# Substitutions in a minibinder against arsenate reductase

The target is arsenate reductase from Flammeovirgaceae.

Target sequence: MHKIGDPSTIELYVRKDEYKDKQTIALAKSLGRNVHVHDIGTDAFTKTIWKDILKKLNLTPKELMNKANPYYQKNIRGKDFDSEGWLDVLMHHPFLIKAPIAVWKNKVKLLNSPQDLLKI

Starting binder sequence: SKSEERYMKSELKQIAKRLKKLKKKFDAGEEDLEDTTFVLVALQNYLLELLEESSDEDIKKLSKKAKKLQKAIEKLGEAVEERKERERRRRRRQ

This is the structural model for those sequences.
Amino acid sequence: MHKIGDPSTIELYVRKDEYKDKQTIALAKSLGRNVHVHDIGTDAFTKTIWKDILKKLNLTPKELMNKANPYYQKNIRGKDFDSEGWLDVLMHHPFLIKAPIAVWKNKVKLLNSPQDLLKI
Amino acid sequence: SKSEERYMKSELKQIAKRLKKLKKKFDAGEEDLEDTTFVLVALQNYLLELLEESSDEDIKKLSKKAKKLQKAIEKLGEAVEERKERERRRRRRQ
Repeated sequence: MHKIGDPSTIELYVRKDEYKDKQTIALAKSLGRNVHVHDIGTDAFTKTIWKDILKKLNLTPKELMNKANPYYQKNIRGKDFDSEGWLDVLMHHPFLIKAPIAVWKNKVKLLNSPQDLLKI
Repeated sequence: SKSEERYMKSELKQIAKRLKKLKKKFDAGEEDLEDTTFVLVALQNYLLELLEESSDEDIKKLSKKAKKLQKAIEKLGEAVEERKERERRRRRRQ
């Protein structure tokens, strides 16, 4: 069952093996929401999904990437792409995508900490 | 300012409400102990963020409520850890 925009459901884009992301899932459940978990590391996603998330976050694809990651520093830092090119980089390196991302009632928030979920 | 004080009171009330629900589920044995710990840590961190972002004047006005809430979070955290330790001891005896 995949009702996008269902106001009773919070969708979380996470890395299931990350402790911070496990905390976020537990907190969302405690808020009484139906929680739909998307694992960035294993699930397949379309460009359309990421374009929508980026638009609602008001971020470029480059801004959604974890620049502190050694792979980014070694292989991507200093390169210059147009907007579509950066989206391609993001899509080919999903391990660089910042997480967790919460989607609720058509609002999207990039969470710096699990407790940011209480601010939605 | 009055609008900041109202905001702070509202957020403290929401933390208290969430803590009460969590404690009820914990007392009933209905929650995973690790999940309970995750929620408690998140509530404590949010409380600390609210206090850090507040002016000294707002902190003074709300400090009694905030301290009471911190103690309640700590007390439930201690109860959760005691239950985890009890379960570990049971496993070691077998």

All structures and effects on binding described here are computed predictions, and none has been measured.

## F38W

F38W, in the binder's second helix, is predicted to destabilize the complex. Phe38 lies against the target's Tyr19, Lys22, Gln23 and Ala26, whereas the tryptophan mutant cannot be placed reliably. The larger indole may be too bulky for this site. The starting design remains the reference.

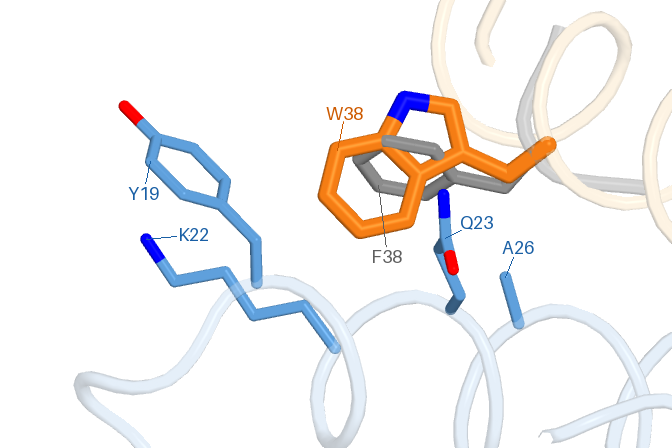
F38W beside target Tyr19, Lys22, Gln23 and Ala26, with the old side chain gray, the new one orange and target residues blue. Here and below, any dashes link polar atoms that lie close in one sampled model; a bond that most other predictions lack is treated as absent in the text.

## R18I

With R18I, in the first helix, the binder is predicted to bind better. Both side chains contact the target's Leu31, but a compact, nonpolar isoleucine probably suits a leucine neighbor better than a charged arginine does. This mutant becomes the reference.

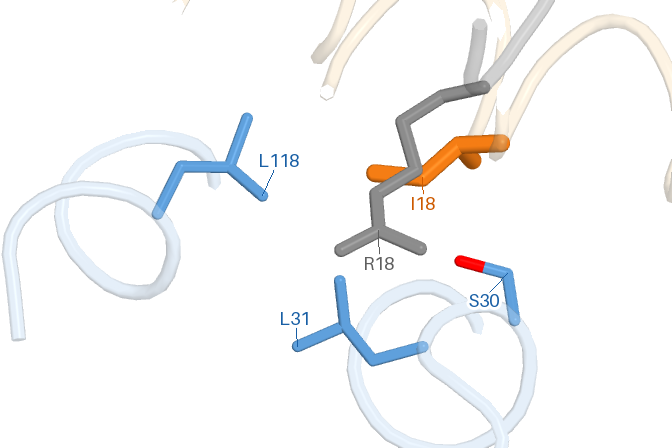
R18I with target Ser30, Leu31 and Leu118.

## E85K

E85K leaves predicted binding essentially unchanged. Neither side chain at this third-helix position makes lasting contact with the target, which likely explains why the charge reversal matters so little. Glu85 stays.

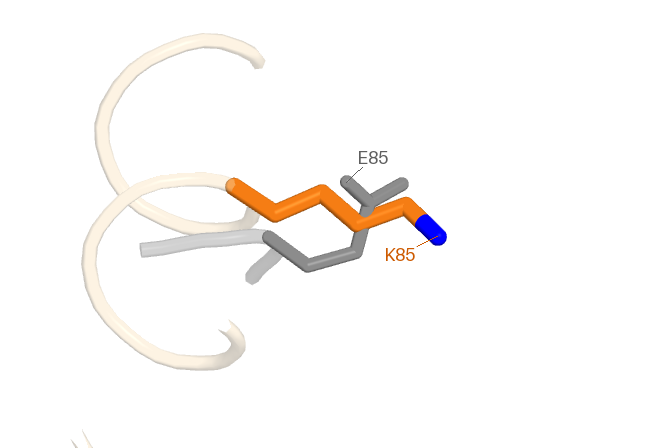
E85K, with no target residue near enough to draw.

## E49G

The second-helix substitution E49G is predicted to destabilize the complex severely. Glu49 hydrogen-bonds to the target's Gln115 and forms a salt bridge with its Lys119, despite the like charge of nearby Asp116. Glycine can supply neither interaction and also tends to weaken helices. The mutant has no dependable binding mode and is dropped.

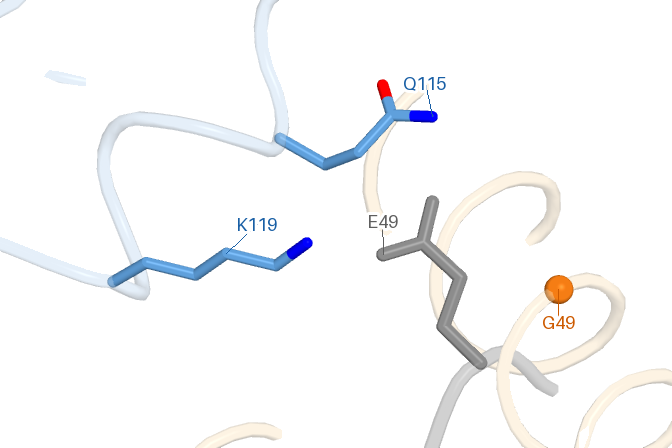
E49G with target Gln115 and Lys119.

## A42D

The A42D mutant is predicted to bind far worse. Ala42, in the second helix, rests against the target's Leu27; with aspartate, the binder's position becomes uncertain. Pressing a carboxylate against leucine would strip away its water without offering a charged partner. Alanine is retained.

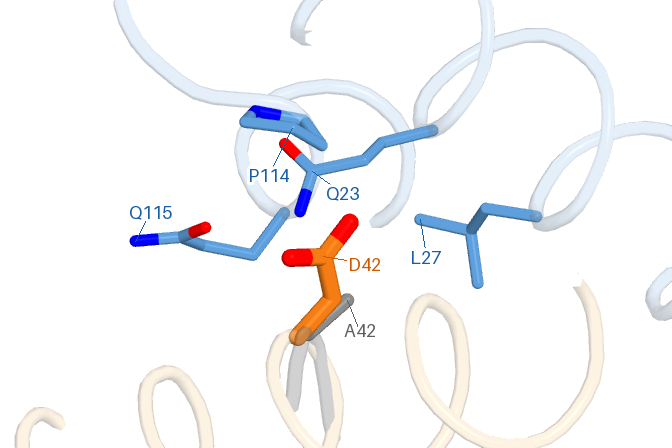
A42D laid onto the earlier design's pose, with target Gln23, Leu27, Pro114 and Gln115.

## F38M

F38M is predicted to stabilize the complex greatly. Met38 keeps the ring's contacts with the target's Tyr19, Lys22 and Gln23 and, though it misses Ala26 in this model, adds a hydrogen bond to Gln23 that involves the backbone. A flexible nonpolar chain may fit this surface more closely than a rigid ring. The mutant, carrying Ile18 and Met38, is the new reference.

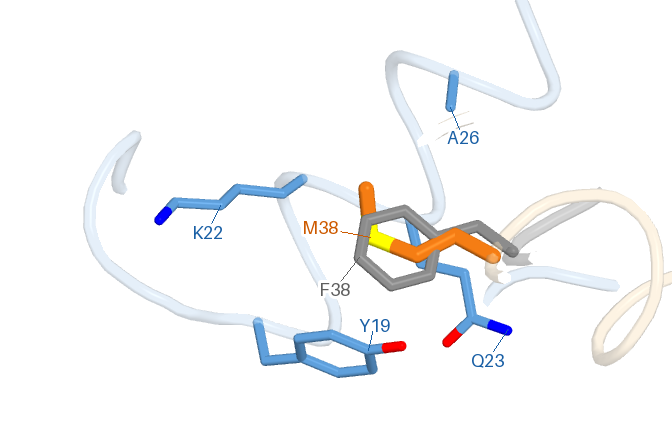
F38M with target Tyr19, Lys22, Gln23 and Ala26.

## A42E

A42E is predicted to destabilize the complex sharply. In the reference, Ala42 only grazes the target's Gln23, Leu27 and Gln115, yet glutamate leaves the binder without a well-defined placement. As with aspartate, the likely difficulty is a larger, charged group in a confined space. The substitution is discarded.

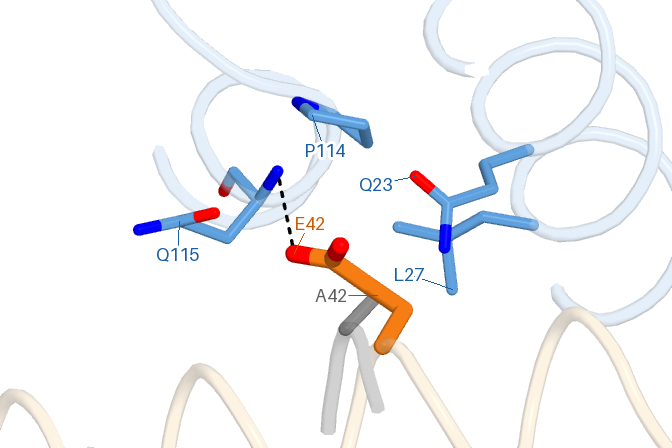
A42E with target Gln23, Leu27, Pro114 and Gln115.

## K21E

The K21E mutant is predicted to bind about as well as the reference. Lys21, in the first helix, brushes the target's Ser30, Leu31 and Gly32, while glutamate makes no persistent contact. The lysine apparently contributes little, and the reference is unchanged.

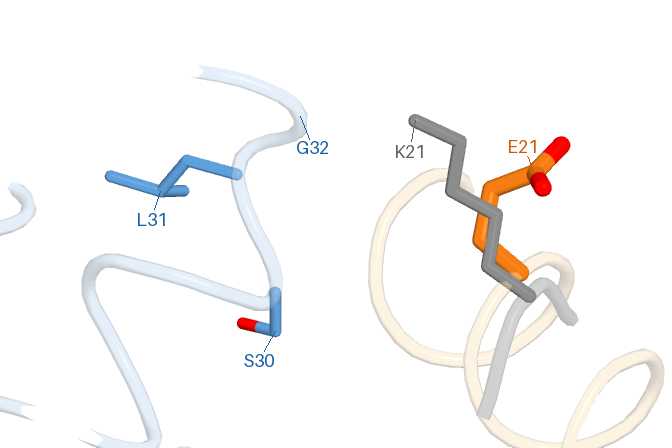
K21E with target Ser30, Leu31 and Gly32.

## M38R

With M38R, the binder is predicted to bind worse. Arginine preserves methionine's contacts with the target's Tyr19, Lys22 and Gln23, including the backbone hydrogen bond. However, it brings a positive charge close to that of Lys22, and repulsion plausibly accounts for the loss. Met38 stays.

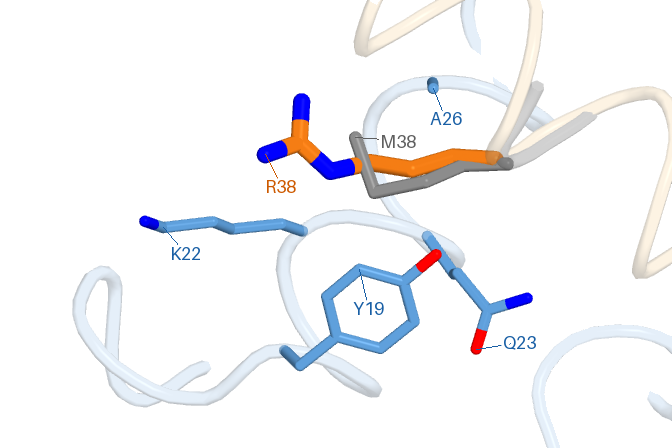
M38R with target Tyr19, Lys22, Gln23 and Ala26.

## E49F

E49F is predicted to destabilize the complex markedly. Phenylalanine cannot reproduce glutamate's hydrogen bond to the target's Gln115 or its salt bridge to Lys119, and no reliable arrangement of the two proteins emerges. Nonpolar bulk seems a poor replacement for these polar interactions, and Glu49 is kept.

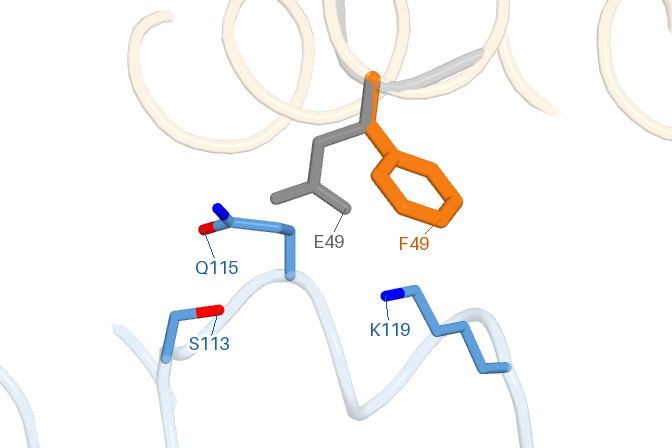
E49F laid onto the earlier design's pose, with target Ser113, Gln115 and Lys119.

## L43Y

L43Y, in the second helix, makes little difference to predicted binding. Leu43 lightly contacts the target's Leu27 and Leu118; tyrosine engages both more fully and hydrogen-bonds to Ser30. Elsewhere, the binder's Glu11 and Gln14 reach target Met1 and its Lys17 reaches target Ile4, while its Ile18 loses target Leu31. These changes may offset one another, though the contacts alone do not settle this. Leu43 remains.

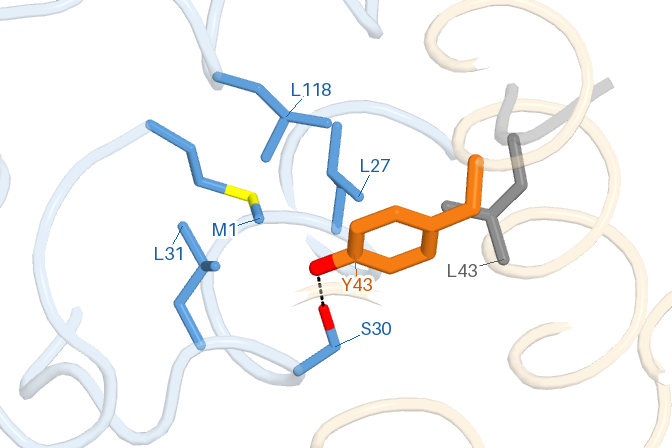
L43Y with target Met1, Leu27, Ser30, Leu31 and Leu118.

## L43N

The L43N mutant is predicted to bind much worse. Leucine's contacts with the target's Leu27 and Leu118 are slight, but with asparagine the model finds no convincing complex. Since tyrosine is tolerated, the position probably needs a sizable hydrophobic surface, which a short amide lacks. The reference stands.

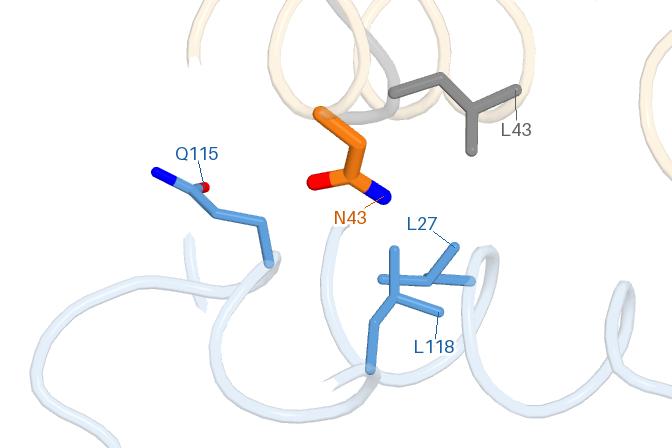
L43N laid onto the earlier design's pose, with target Leu27, Gln115 and Leu118.

## K21R

K21R is predicted to stabilize the complex. Where lysine merely skims the target's Ser30, Leu31 and Gly32, arginine hydrogen-bonds to the backbone of Ser30. The binder's Ile18 also gains contact with target Leu118. Because charge reversal here has little effect, the benefit probably comes from the reach and hydrogen-bonding geometry of the guanidinium group. Arg21 joins Ile18 and Met38 in the reference.

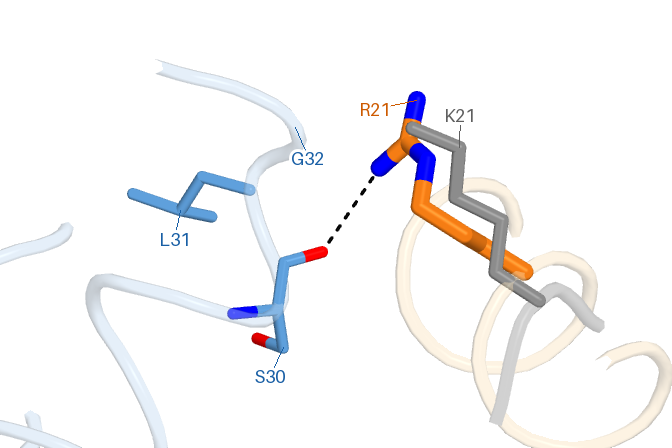
K21R with target Ser30, Leu31 and Gly32.

## E49Q

With E49Q, the binder is predicted to bind worse. Glutamine still lies against the target's Gln115 and removes the like-charge pairing with Asp116, but it loses both the hydrogen bond to Gln115 and the salt bridge to Lys119. The binder's Glu53 pairs with Lys119 instead, apparently without making up the difference. Given the similar shapes of the two side chains, the carboxylate itself seems to matter. Glu49 is retained.

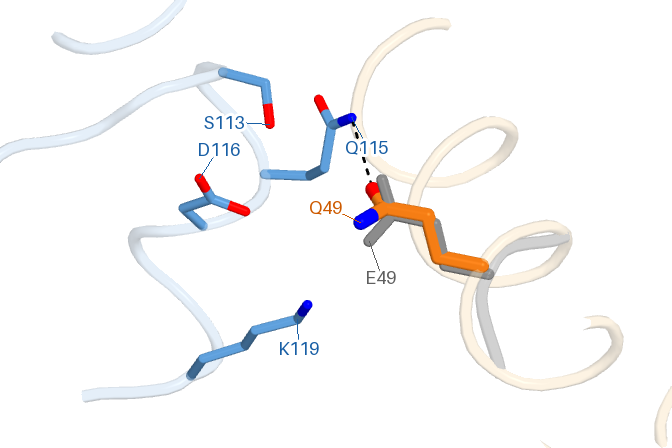
E49Q with target Ser113, Gln115, Asp116 and Lys119.

## R93E

R93E has no appreciable effect on the predicted stability of the complex. The residue lies near the end of the third helix, and neither arginine nor glutamate engages the target consistently. The substitution is not carried forward.

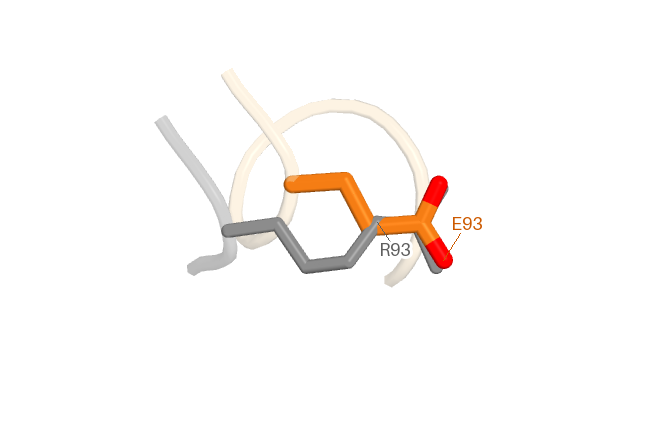
R93E, with no target residue near enough to draw.

## M38Q

M38Q is predicted to destabilize the complex substantially. Glutamine contacts and hydrogen-bonds to the target's Tyr19 and Gln23, but gives up methionine's contacts with Lys22 and Ala26. The binder's Ile18 also loses target Leu118. The side chains are similar in length, so the result suggests that nonpolar contact is worth more here than added polar bonds. Met38 is kept.

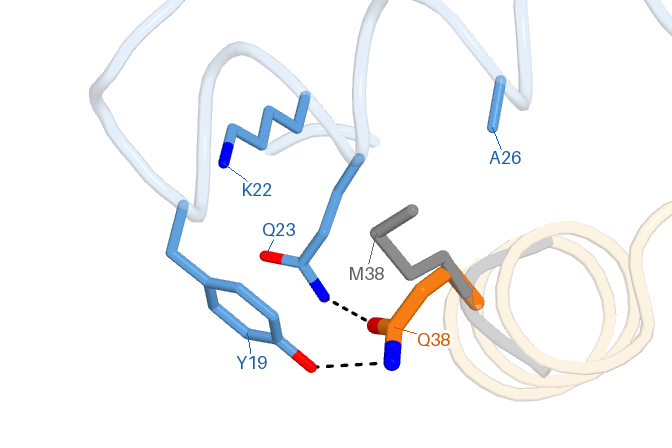
M38Q with target Tyr19, Lys22, Gln23 and Ala26.

## The resulting design

The best design combines R18I, F38M and K21R. It is predicted to bind far better than the starting binder, and its interface is modelled with confidence.

Final binder sequence: SKSEERYMKSELKQIAKILKRLKKKFDAGEEDLEDTTMVLVALQNYLLELLEESSDEDIKKLSKKAKKLQKAIEKLGEAVEERKERERRRRRRQ

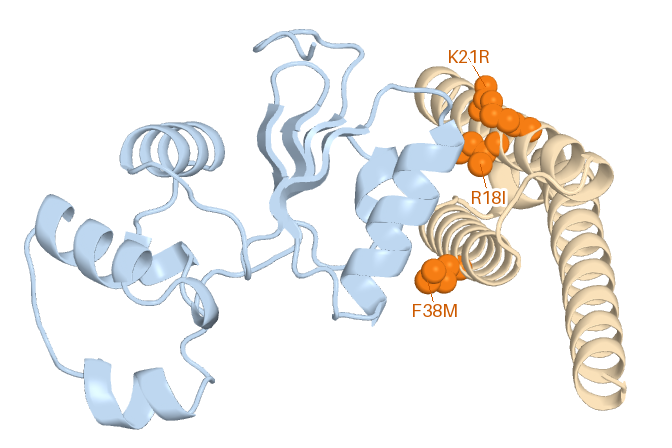
The whole final complex, with the target pale blue, the binder pale orange and the side chains that differ from the start as orange spheres.

## What the target favors

The predictions favor a largely nonpolar interface, carried by the binder's second helix and supported by its first, with specific polar bonds at the edges.

At binder position 38, they favor flexible, nonpolar methionine, spanning the target's Tyr19, Lys22, Gln23 and Ala26. Aromatic rings, a positive charge and a polar amide all fare worse. Position 42, against target Leu27, suits small alanine, and acidic residues should be avoided there. Position 43 accepts leucine or tyrosine but not asparagine.

At the polar end of that helix, binder position 49 favors glutamate, which bonds to the target's Gln115 and Lys119; even glutamine falls short. In the first helix, isoleucine at 18 suits the target's Leu31 and Leu118, and arginine at 21 reaches the backbone of its Ser30.

The binder's Gln14, Asp35, Val39, Asn45 and Tyr46 complete the modelled interface, but their preferences are untested. Reversing charges at positions 85 and 93, away from the target, offers no predicted gain.